Mutating a nanobody against a bacterial methyltransferase

The starting design was a 120-residue nanobody seated against several helices and the C-terminal stretch of a methyltransferase from Gammaproteobacteria. All structures and binding changes here were computed from predicted interfaces, not measured.

Target sequence: MTSERNQQTVYQIVKKIPPGCVATYGQVADLSNAPGRARWIGYLLRQSPPEEKLPWHRVVNAKGRISFPEGSEKHAMQRRLLEEEGVVFTRGVIDLKQFQWTFSLPDWLFAPPPE

Starting nanobody: QVQLQESGGGLVQAGGSLRLSCAASGSDTFLFVMGWYRQAPGKEREFVAGIIAFIFTNYADSVKGRFTISRDNDTVYLQMNSLKPEDTAVYYCAASDRIGRPLREGEVYWGQGTQVTVSS

Backbone model:
């Protein structure tokens, strides 16, 4: 039950990554209340059922690289999906300063909602 | 539909502590943002603390260092230490499964509130 809940939380966090942005496995782990478990995030994304329709392609390693082996079909597919969303690779590396998912708190967390 | 139920309010002496809880039920989606607002008599409702997912937190300046927000699954907590009479208010839990833009009416779920009274 706790493990299944944590898995669903990972899926829902990954679904929130906007197109044209990337997140690192460590970032997803932190957001999912699983700090230090970046490898586990990678496992969950590779094992996710297709019906979940996860944007797994938006998750990359801490160096801004695709984790699949270069030359593999999955590497090429992930690169194509990211490029279609406007993400730019320079010698196989995504500039995380430009493309990493960042967010400020929603406005209502800083001010009362309108009445 | 999503329902938020606060608990843990009450009467406490100044300098004391309380721990508020807010349990969410009925949600089909992850409540990405949860937080606490408060409203004292004669004042507008004001932000107290918020948490995105499980770790990205923010606090009103008036409570920084005294209050801590945390979360376990769909239950959010507010640990309130070093309470002052000025903290007396009805405390409301708020939650949303939306992020990235100002929230619209109907995108925020609110609890019914729990009274916190801090006596001198």
């Amino acid at each position: 039950m706790t493990s299944e809940r944590n898995q669903q939380t990972v899926y829902q966090i990954v679904k929130k990554i906007p197109p044209g942005c990337v997140a690192t496995y460590g970032q997803v782990a932190d957001l999912s209340n699983a700090p230090g478990r970046a490898r586990w995030i990678g496992y969950l994304l590779r094992q996710s059922p297709p019906e979940e329709k996860l944007p797994w392609h938006r998750v990359v390693n801490a160096k801004g690289r695709i984790s699949f082996p270069e030359g593999s079909e999955k590497h090429a597919m992930q690169r194509r999906l990211l490029e279609e969303e406007g993400v730019v690779f320079t010698r196989g590396v995504i500039d995380l300063k430009q493309f990493q998912w960042t967010f400020s708190l929603p406005d209502w967390l800083f001010a009362p909602p309108p009445e | 539909q999503v329902q938020l139920q606060e608990s843990g309010g009450g009467l406490v002496q100044a300098g004391g502590s309380l721990r508020l809880s807010c349990a969410a039920s009925g949600s089909d989606t992850f409540l990405f943002v949860m937080g606490w607002y408060r409203q004292a008599p004669g004042k507008e409702r004001e932000f107290v603390a918020g948490i995105i997912a499980f770790i990205f937190t923010n606090y009103a300046d008036s409570v920084k260092g005294r209050f801590t927000i945390s979360r376990d699954n769909d239950t959010v907590y507010l640990q309130m230490n070093s309470l002052k009479p000025e903290d007396t208010a009805v405390y409301y839990c708020a939650a949303s499964d939306r992020i990235g833009r100002p929230l619209r009416e109907g995108e925020v779920y609110w609890g019914q509130g729990t009274q916190v009274t801090v006596s001198s």

Residues are numbered sequentially along each chain, not by an antibody scheme. In the binder's CDR1, Phe30 lay against target Thr9, Gln12 and Ile13, and Phe32 against target Ile13, Lys16 and Trp101. CDR2 covered the target from Asp30 to Asn33 and reached its Phe103, while CDR3 and the framework met the target's tail around Trp108. Each variant was compared with its parent, the best design at that point.

The F32K/I55H variant was predicted to bind the target less tightly than the parent. Binder Phe32 had sat among target Ile13, Lys16 and Trp101, and binder Ile55 against target Asp30. No reliable pose emerged. A lysine may be unwelcome beside target Lys16, but the two mutations were not separated.

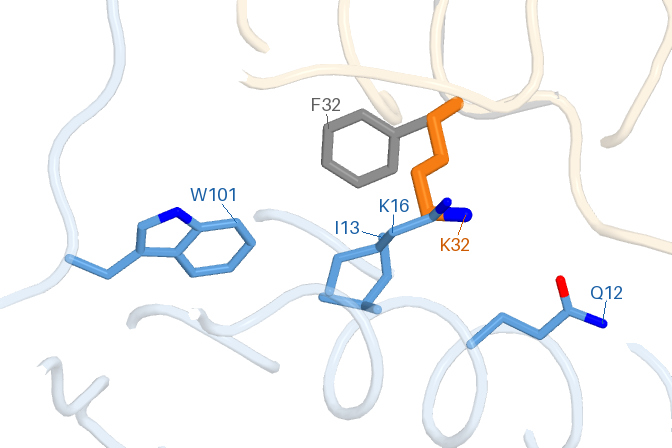
F32K laid onto the parent's pose near target Gln12, Ile13, Lys16 and Trp101, with the old side chain gray, the new one orange and target residues blue. In every panel, a dashed line is a polar contact in that particular model; the text follows the consensus of the predictions, so the two can differ.

Following T29E/P102I/L103S, the target was predicted to be bound better, and this variant became the parent. Binder Thr29 had grazed target Gln12, whereas Glu29 formed a salt bridge with target Lys16. In CDR3, Ile102 gave up proline's contact with target Asp107, and Ser103 lost leucine's with target Trp108. The charge pair may have helped, but the pose also shifted, and no mutation could be credited alone.

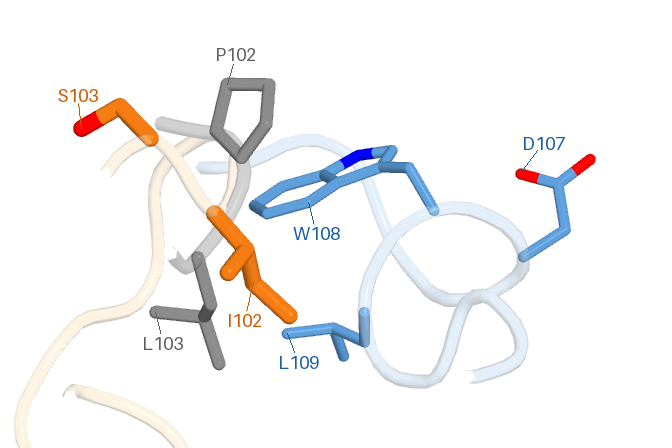
P102I and L103S near target Asp107, Trp108 and Leu109.

The I51F variant, modelled in complex with the target, was seemingly a weaker binder. Binder Ile51 had made no lasting target contact, and the variant could not be placed reliably, so contacts did not explain the result.

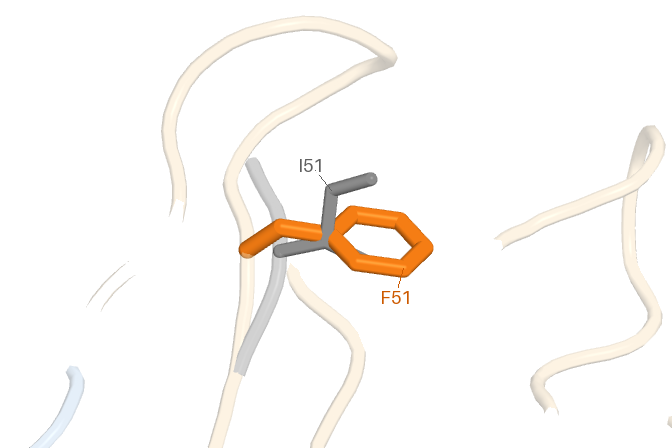
I51F, with no target residue close enough to draw.

With I52G, recognition of the target was expected to deteriorate. Binder Ile52 had rested on target Leu105, and the variant's pose was uncertain. Glycine presumably removed that hydrophobic contact and may also have loosened CDR2.

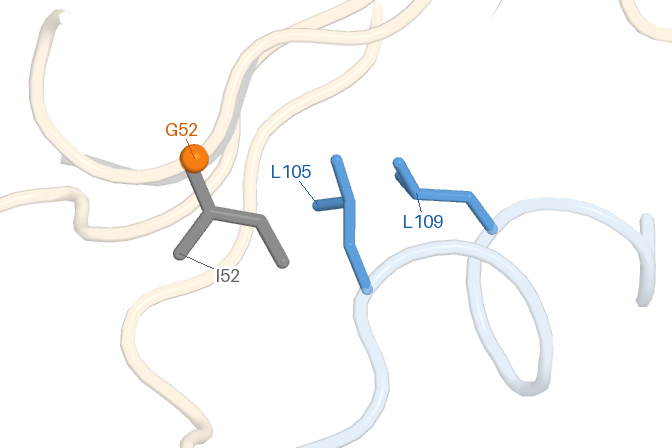
I52G near target Leu105 and Leu109.

The I52D/N58F variant was predicted to bind far less tightly than the parent. Binder Ile52 was again taken from target Leu105, while binder Asn58 had no stable contact to lose. No dependable pose was found. Burying a carboxylate against leucine would be costly, although the new phenylalanine may have contributed.

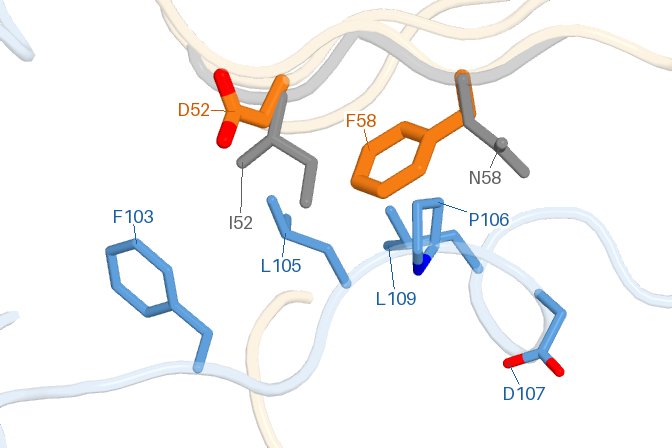
I52D and N58F laid onto the parent's pose near target Phe103, Leu105 and Leu109.

Following F56Y/I99P, the target was predicted to be bound far better, and both mutations were kept. Binder Tyr56 preserved the ring's packing with target Leu31 and Phe103 and added a backbone hydrogen bond to target Trp108. Binder position 99 moved from target Phe103 to Asp107. In the shifted pose, binder Gly100 bonded backbone to backbone with that aspartate, and binder Phe47 reached target Trp108. Proline may have stiffened CDR3 in a useful shape, though its share of the gain was unknown.

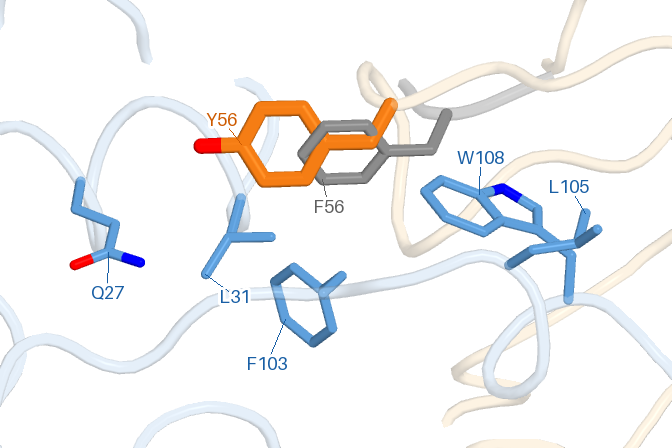
F56Y among target Gln27, Leu31, Phe103 and Trp108.

The I55A variant, modelled with the target, appeared to be a stronger binder and became the parent. Binder Ile55 had touched target Asp30, whereas alanine lay against both Asp30 and Leu31. The smaller side chain probably let CDR2 settle closer to this helix, outweighing losses elsewhere such as binder Phe30's backbone hydrogen bond to target Gln12.

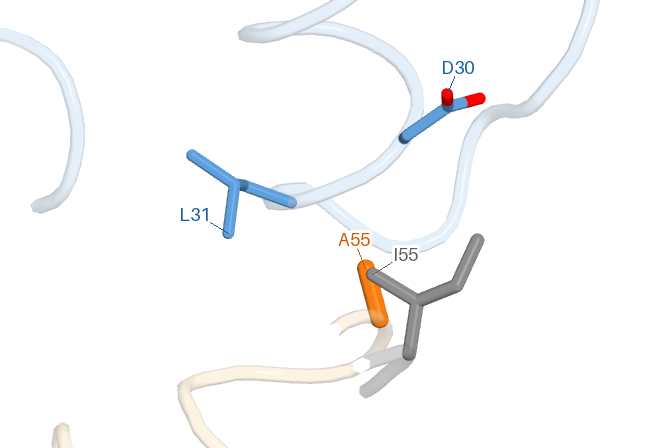
I55A beside target Asp30 and Leu31.

With F54L/A95I, recognition was expected to deteriorate sharply. Binder Phe54 had covered target Leu31, Ser32 and Asn33. Leucine kept the last two, reached target Thr9 and made a backbone hydrogen bond with target Leu31, but binder Ala55 left its helix contacts. Binder Ile95 lost alanine's faint touch on target Phe110. The new contacts apparently did not repay those displaced.

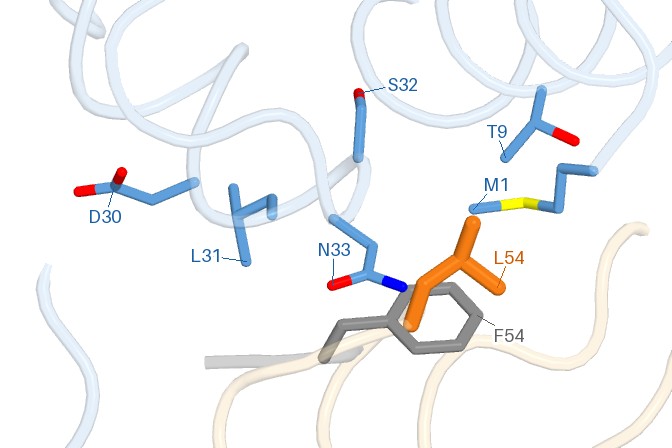
F54L near target Thr9, Leu31, Ser32 and Asn33.

The A94Y/P99Y/V108M variant was predicted to bind much less tightly than the parent. Binder Ala94 and Val108 had both leaned on target Phe110. Tyr94 instead bonded to the backbone of target Leu109, and Met108 found no lasting partner. Binder position 99 left target Asp107 for Lys16 and Pro18. The added bulk may have forced the accompanying change in pose.

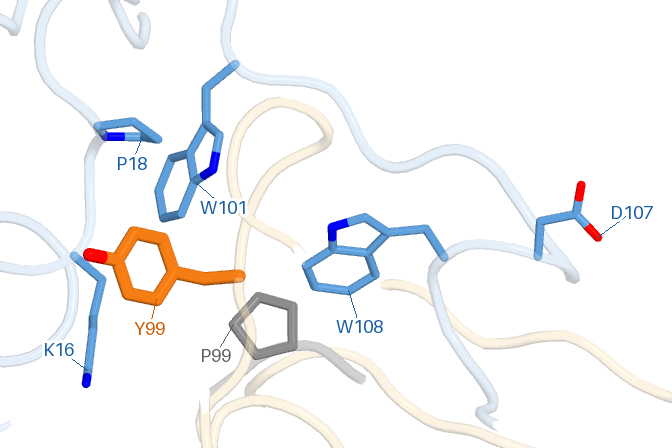
P99Y with target Lys16, Pro18 and Asp107.

Following F30W, the target was predicted to be bound worse than by the parent. Binder Trp30 retained target Gln12 and Ile13 but lost Thr9. Phenylalanine seemed to fit this helix face better, as the larger ring reached less of it.

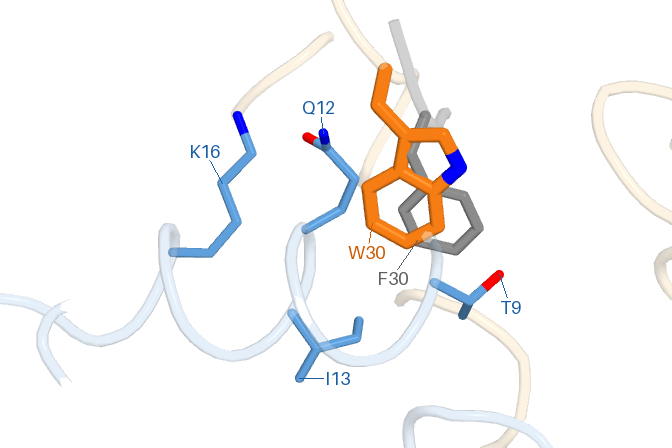
F30W near target Thr9, Gln12 and Ile13.

The modelled T57M/G100Y variant was seemingly a far weaker binder. Binder Met57 lost threonine's light contact with target Trp108. Binder Tyr100 bonded to the backbone of target Thr102, replacing glycine's backbone pairing with target Asp107, and its neighbours Pro99 and Arg101 also lost contacts. This turn of CDR3 may have had no room for a side chain.

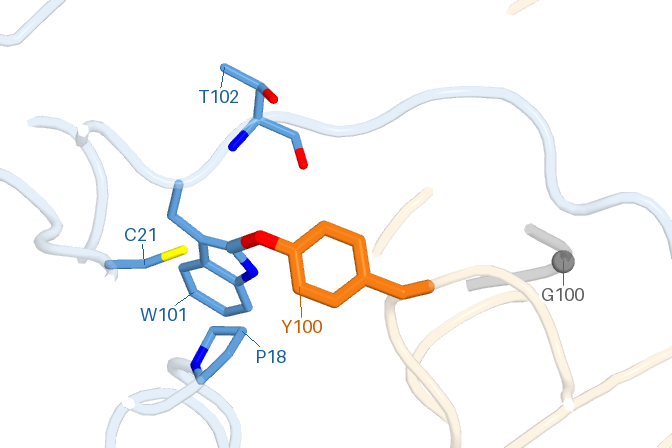
G100Y near target Pro18, Trp101 and Thr102, with the parent laid onto the new pose.

With Y56F/D97E, recognition was expected to deteriorate greatly. In this parent, binder Tyr56 hydrogen-bonded to target Gln27. Phenylalanine kept the ring packing but lost that bond and the backbone bond to target Trp108. Binder Glu97 retained aspartate's backbone bond to target Lys16, but binder Arg98 came near that like charge, and binder Arg101 lost contacts with the tail. Either the missing hydroxyl or a disturbed CDR3 could have been responsible.

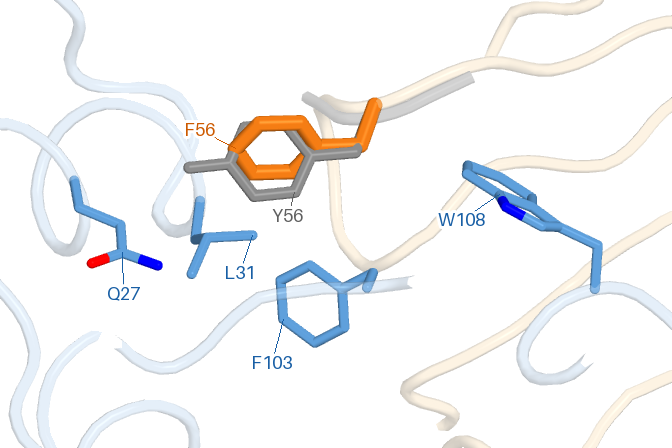
Y56F among target Gln27, Leu31, Phe103 and Trp108.

The T57S/P99G variant was predicted to bind far less tightly than the parent. Binder Ser57 lost a marginal contact with target Trp108, and binder Gly99 only brushed target Lys16, whereas proline had rested on target Asp107. The pose moved and binder Gly100 lost its backbone pairing, consistent with proline having held the loop in shape.

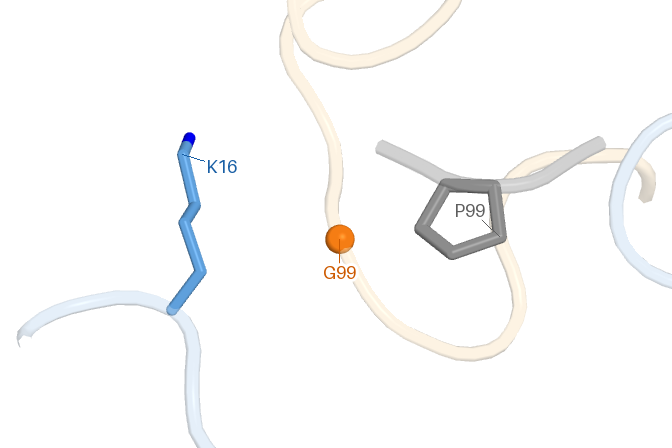
P99G near target Lys16, with the parent laid onto the new pose.

Following G50D, the target was predicted to be bound far worse. Binder Gly50 had made a backbone hydrogen bond to target Trp108, while aspartate merely grazed target Leu105. The pose shifted, separating binder Phe47 from target Trp108 and Leu109. A charged side chain probably could not fit this close, hydrophobic junction.

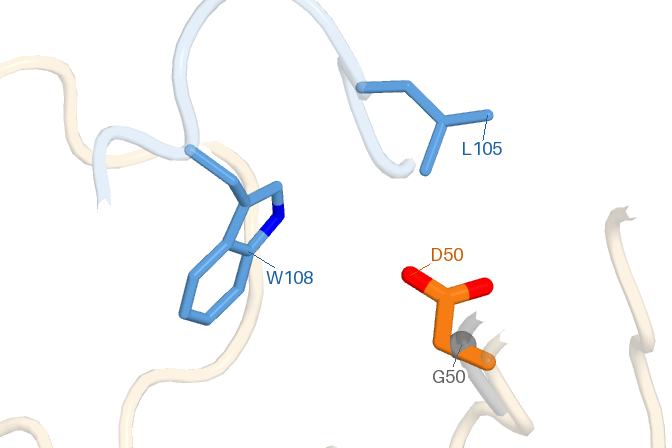
G50D near target Leu105 and Trp108.

The I52A/Y56I/A95G variant, modelled in the complex, appeared to be a much weaker binder. Binder position 52 exchanged target Phe103 and Trp108 for Leu105. Binder Ile56 still touched target Leu31 and Phe103 but lacked tyrosine's hydrogen bonds, and binder Gly95 lost a slight contact with target Phe110. Shrinking these side chains together may have left too little to hold the pose, which moved.

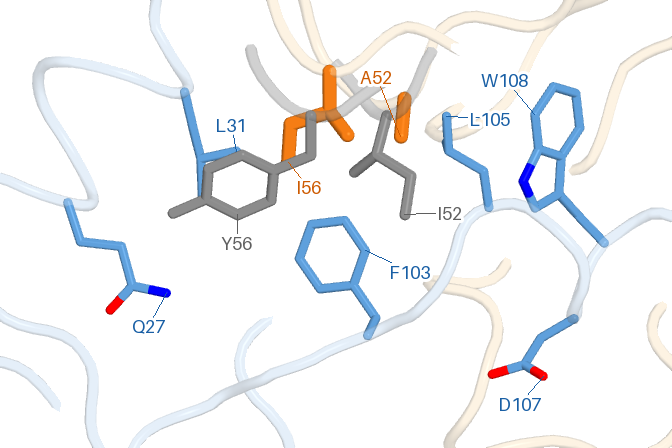
I52A and Y56I near target Leu31, Phe103, Leu105 and Trp108.

With F30I/I52L/A55V, recognition was expected to fall steeply. Binder Ile30 kept target Gln12 but lost Thr9 and Ile13, while binder Leu52 preserved isoleucine's partners. Binder Val55 scarcely reached target Asp30, where alanine had fitted against both Asp30 and Leu31. The contacts pointed toward positions 30 and 55 without isolating either.

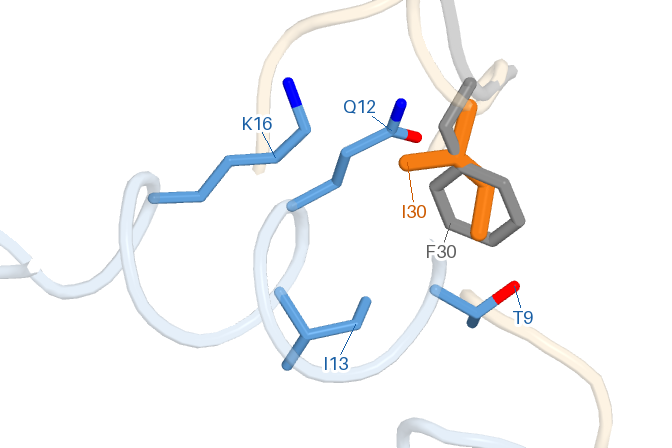
F30I near target Thr9, Gln12 and Ile13.

The F54L/A94P variant was predicted to bind less tightly than the parent. Binder Pro94 stayed on target Phe110, as alanine had. Binder Leu54 again reached target Thr9 and bonded to the backbone of target Leu31, and binder Ala55 again lost target Asp30 and Leu31. The repetition suggested that leucine unseated its neighbour.

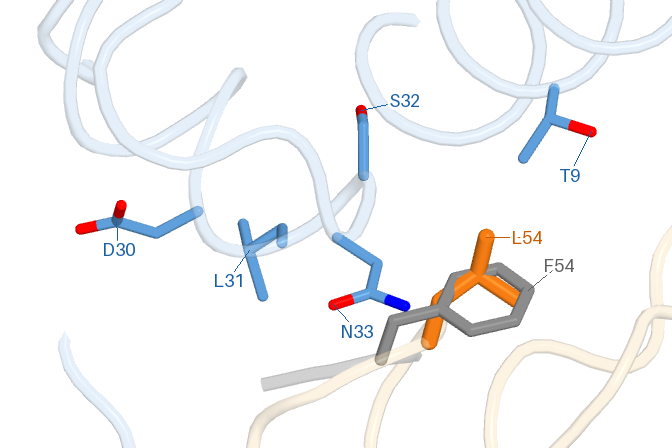
F54L with target Thr9, Asp30, Leu31, Ser32 and Asn33.

Following G100D, the target was predicted to be bound much worse than by the parent. Binder Asp100 traded glycine's backbone bond with target Asp107 for glancing contacts, and in the altered pose binder Phe47, Tyr56 and Asn58 each lost an interaction with target Trp108. Since tyrosine had also lost the Asp107 bond, glycine's small size or backbone freedom probably mattered more than charge alone.

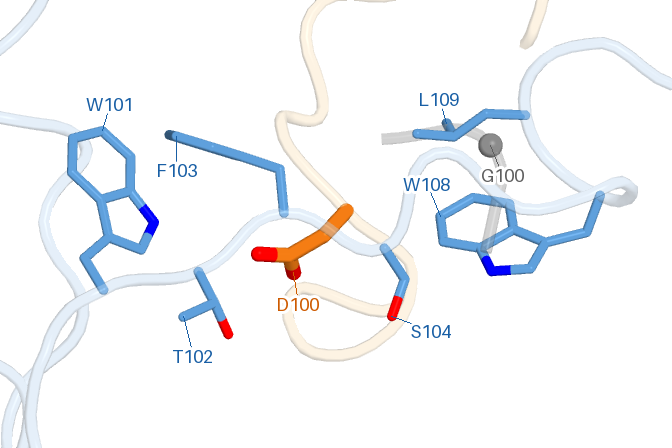
G100D near target Trp101, Phe103 and Trp108, with the parent laid onto the new pose.

The modelled F32V/A55V variant was seemingly a far weaker binder. Binder Phe32 had spanned target Ile13, Lys16, Trp101 and Phe103, of which valine reached only Lys16. Binder Val55 again lost alanine's snug fit and just skimmed target Asp30, and the pose shifted. Both losses plausibly contributed.

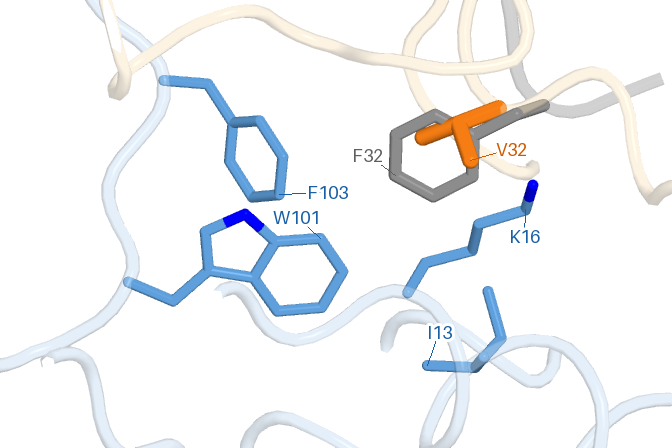
F32V among target Ile13, Lys16, Trp101 and Phe103.

The best design overall was T29E/I55A/F56Y/I99P/P102I/L103S, predicted to bind far better than the start and with a confidently modelled interface.

Final nanobody: QVQLQESGGGLVQAGGSLRLSCAASGSDEFLFVMGWYRQAPGKEREFVAGIIAFAYTNYADSVKGRFTISRDNDTVYLQMNSLKPEDTAVYYCAASDRPGRISREGEVYWGQGTQVTVSS

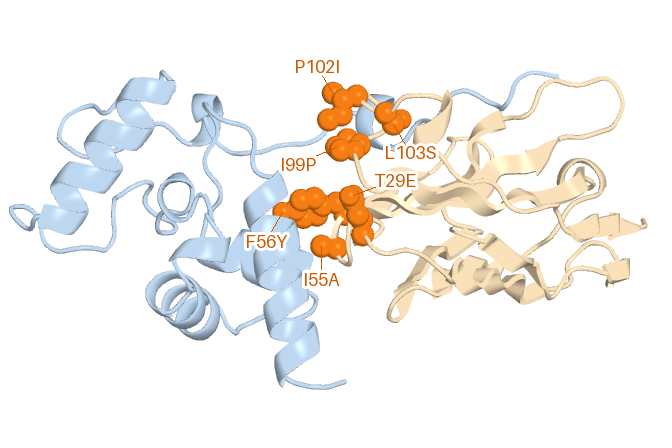
The final complex, with the target pale blue, the binder pale orange and side chains that differ from the start as orange spheres.

The predictions favor a binder that grips both the target's N-terminal helices and its tail. Against the helices, they favor phenylalanine at binder positions 30, 32 and 54, with a small alanine at 55. Binder Tyr56 links the two regions, packing on target Leu31 and Phe103 and hydrogen-bonding to target Gln27 and Trp108. The salt bridge from binder Glu29 to target Lys16 seems less important, since it was absent from the final interface and returned in several variants predicted to be weaker.

Along the tail, the predictions favor hydrophobic Phe47 and Ile52 and an unobstructed Gly50 on the binder, all meeting target Trp108, with compact binder residues Ala94 and Val108 against target Phe110. In CDR3 they favor Pro99, Gly100 and Arg101, which hold target Asp107 through packing, a backbone hydrogen bond and a salt bridge. They disfavor replacing either glycine, putting charge into the hydrophobic contacts, enlarging binder positions 30, 51 or 55, and trading the interface rings for aliphatic side chains, though several of these lessons rest on mutations made together.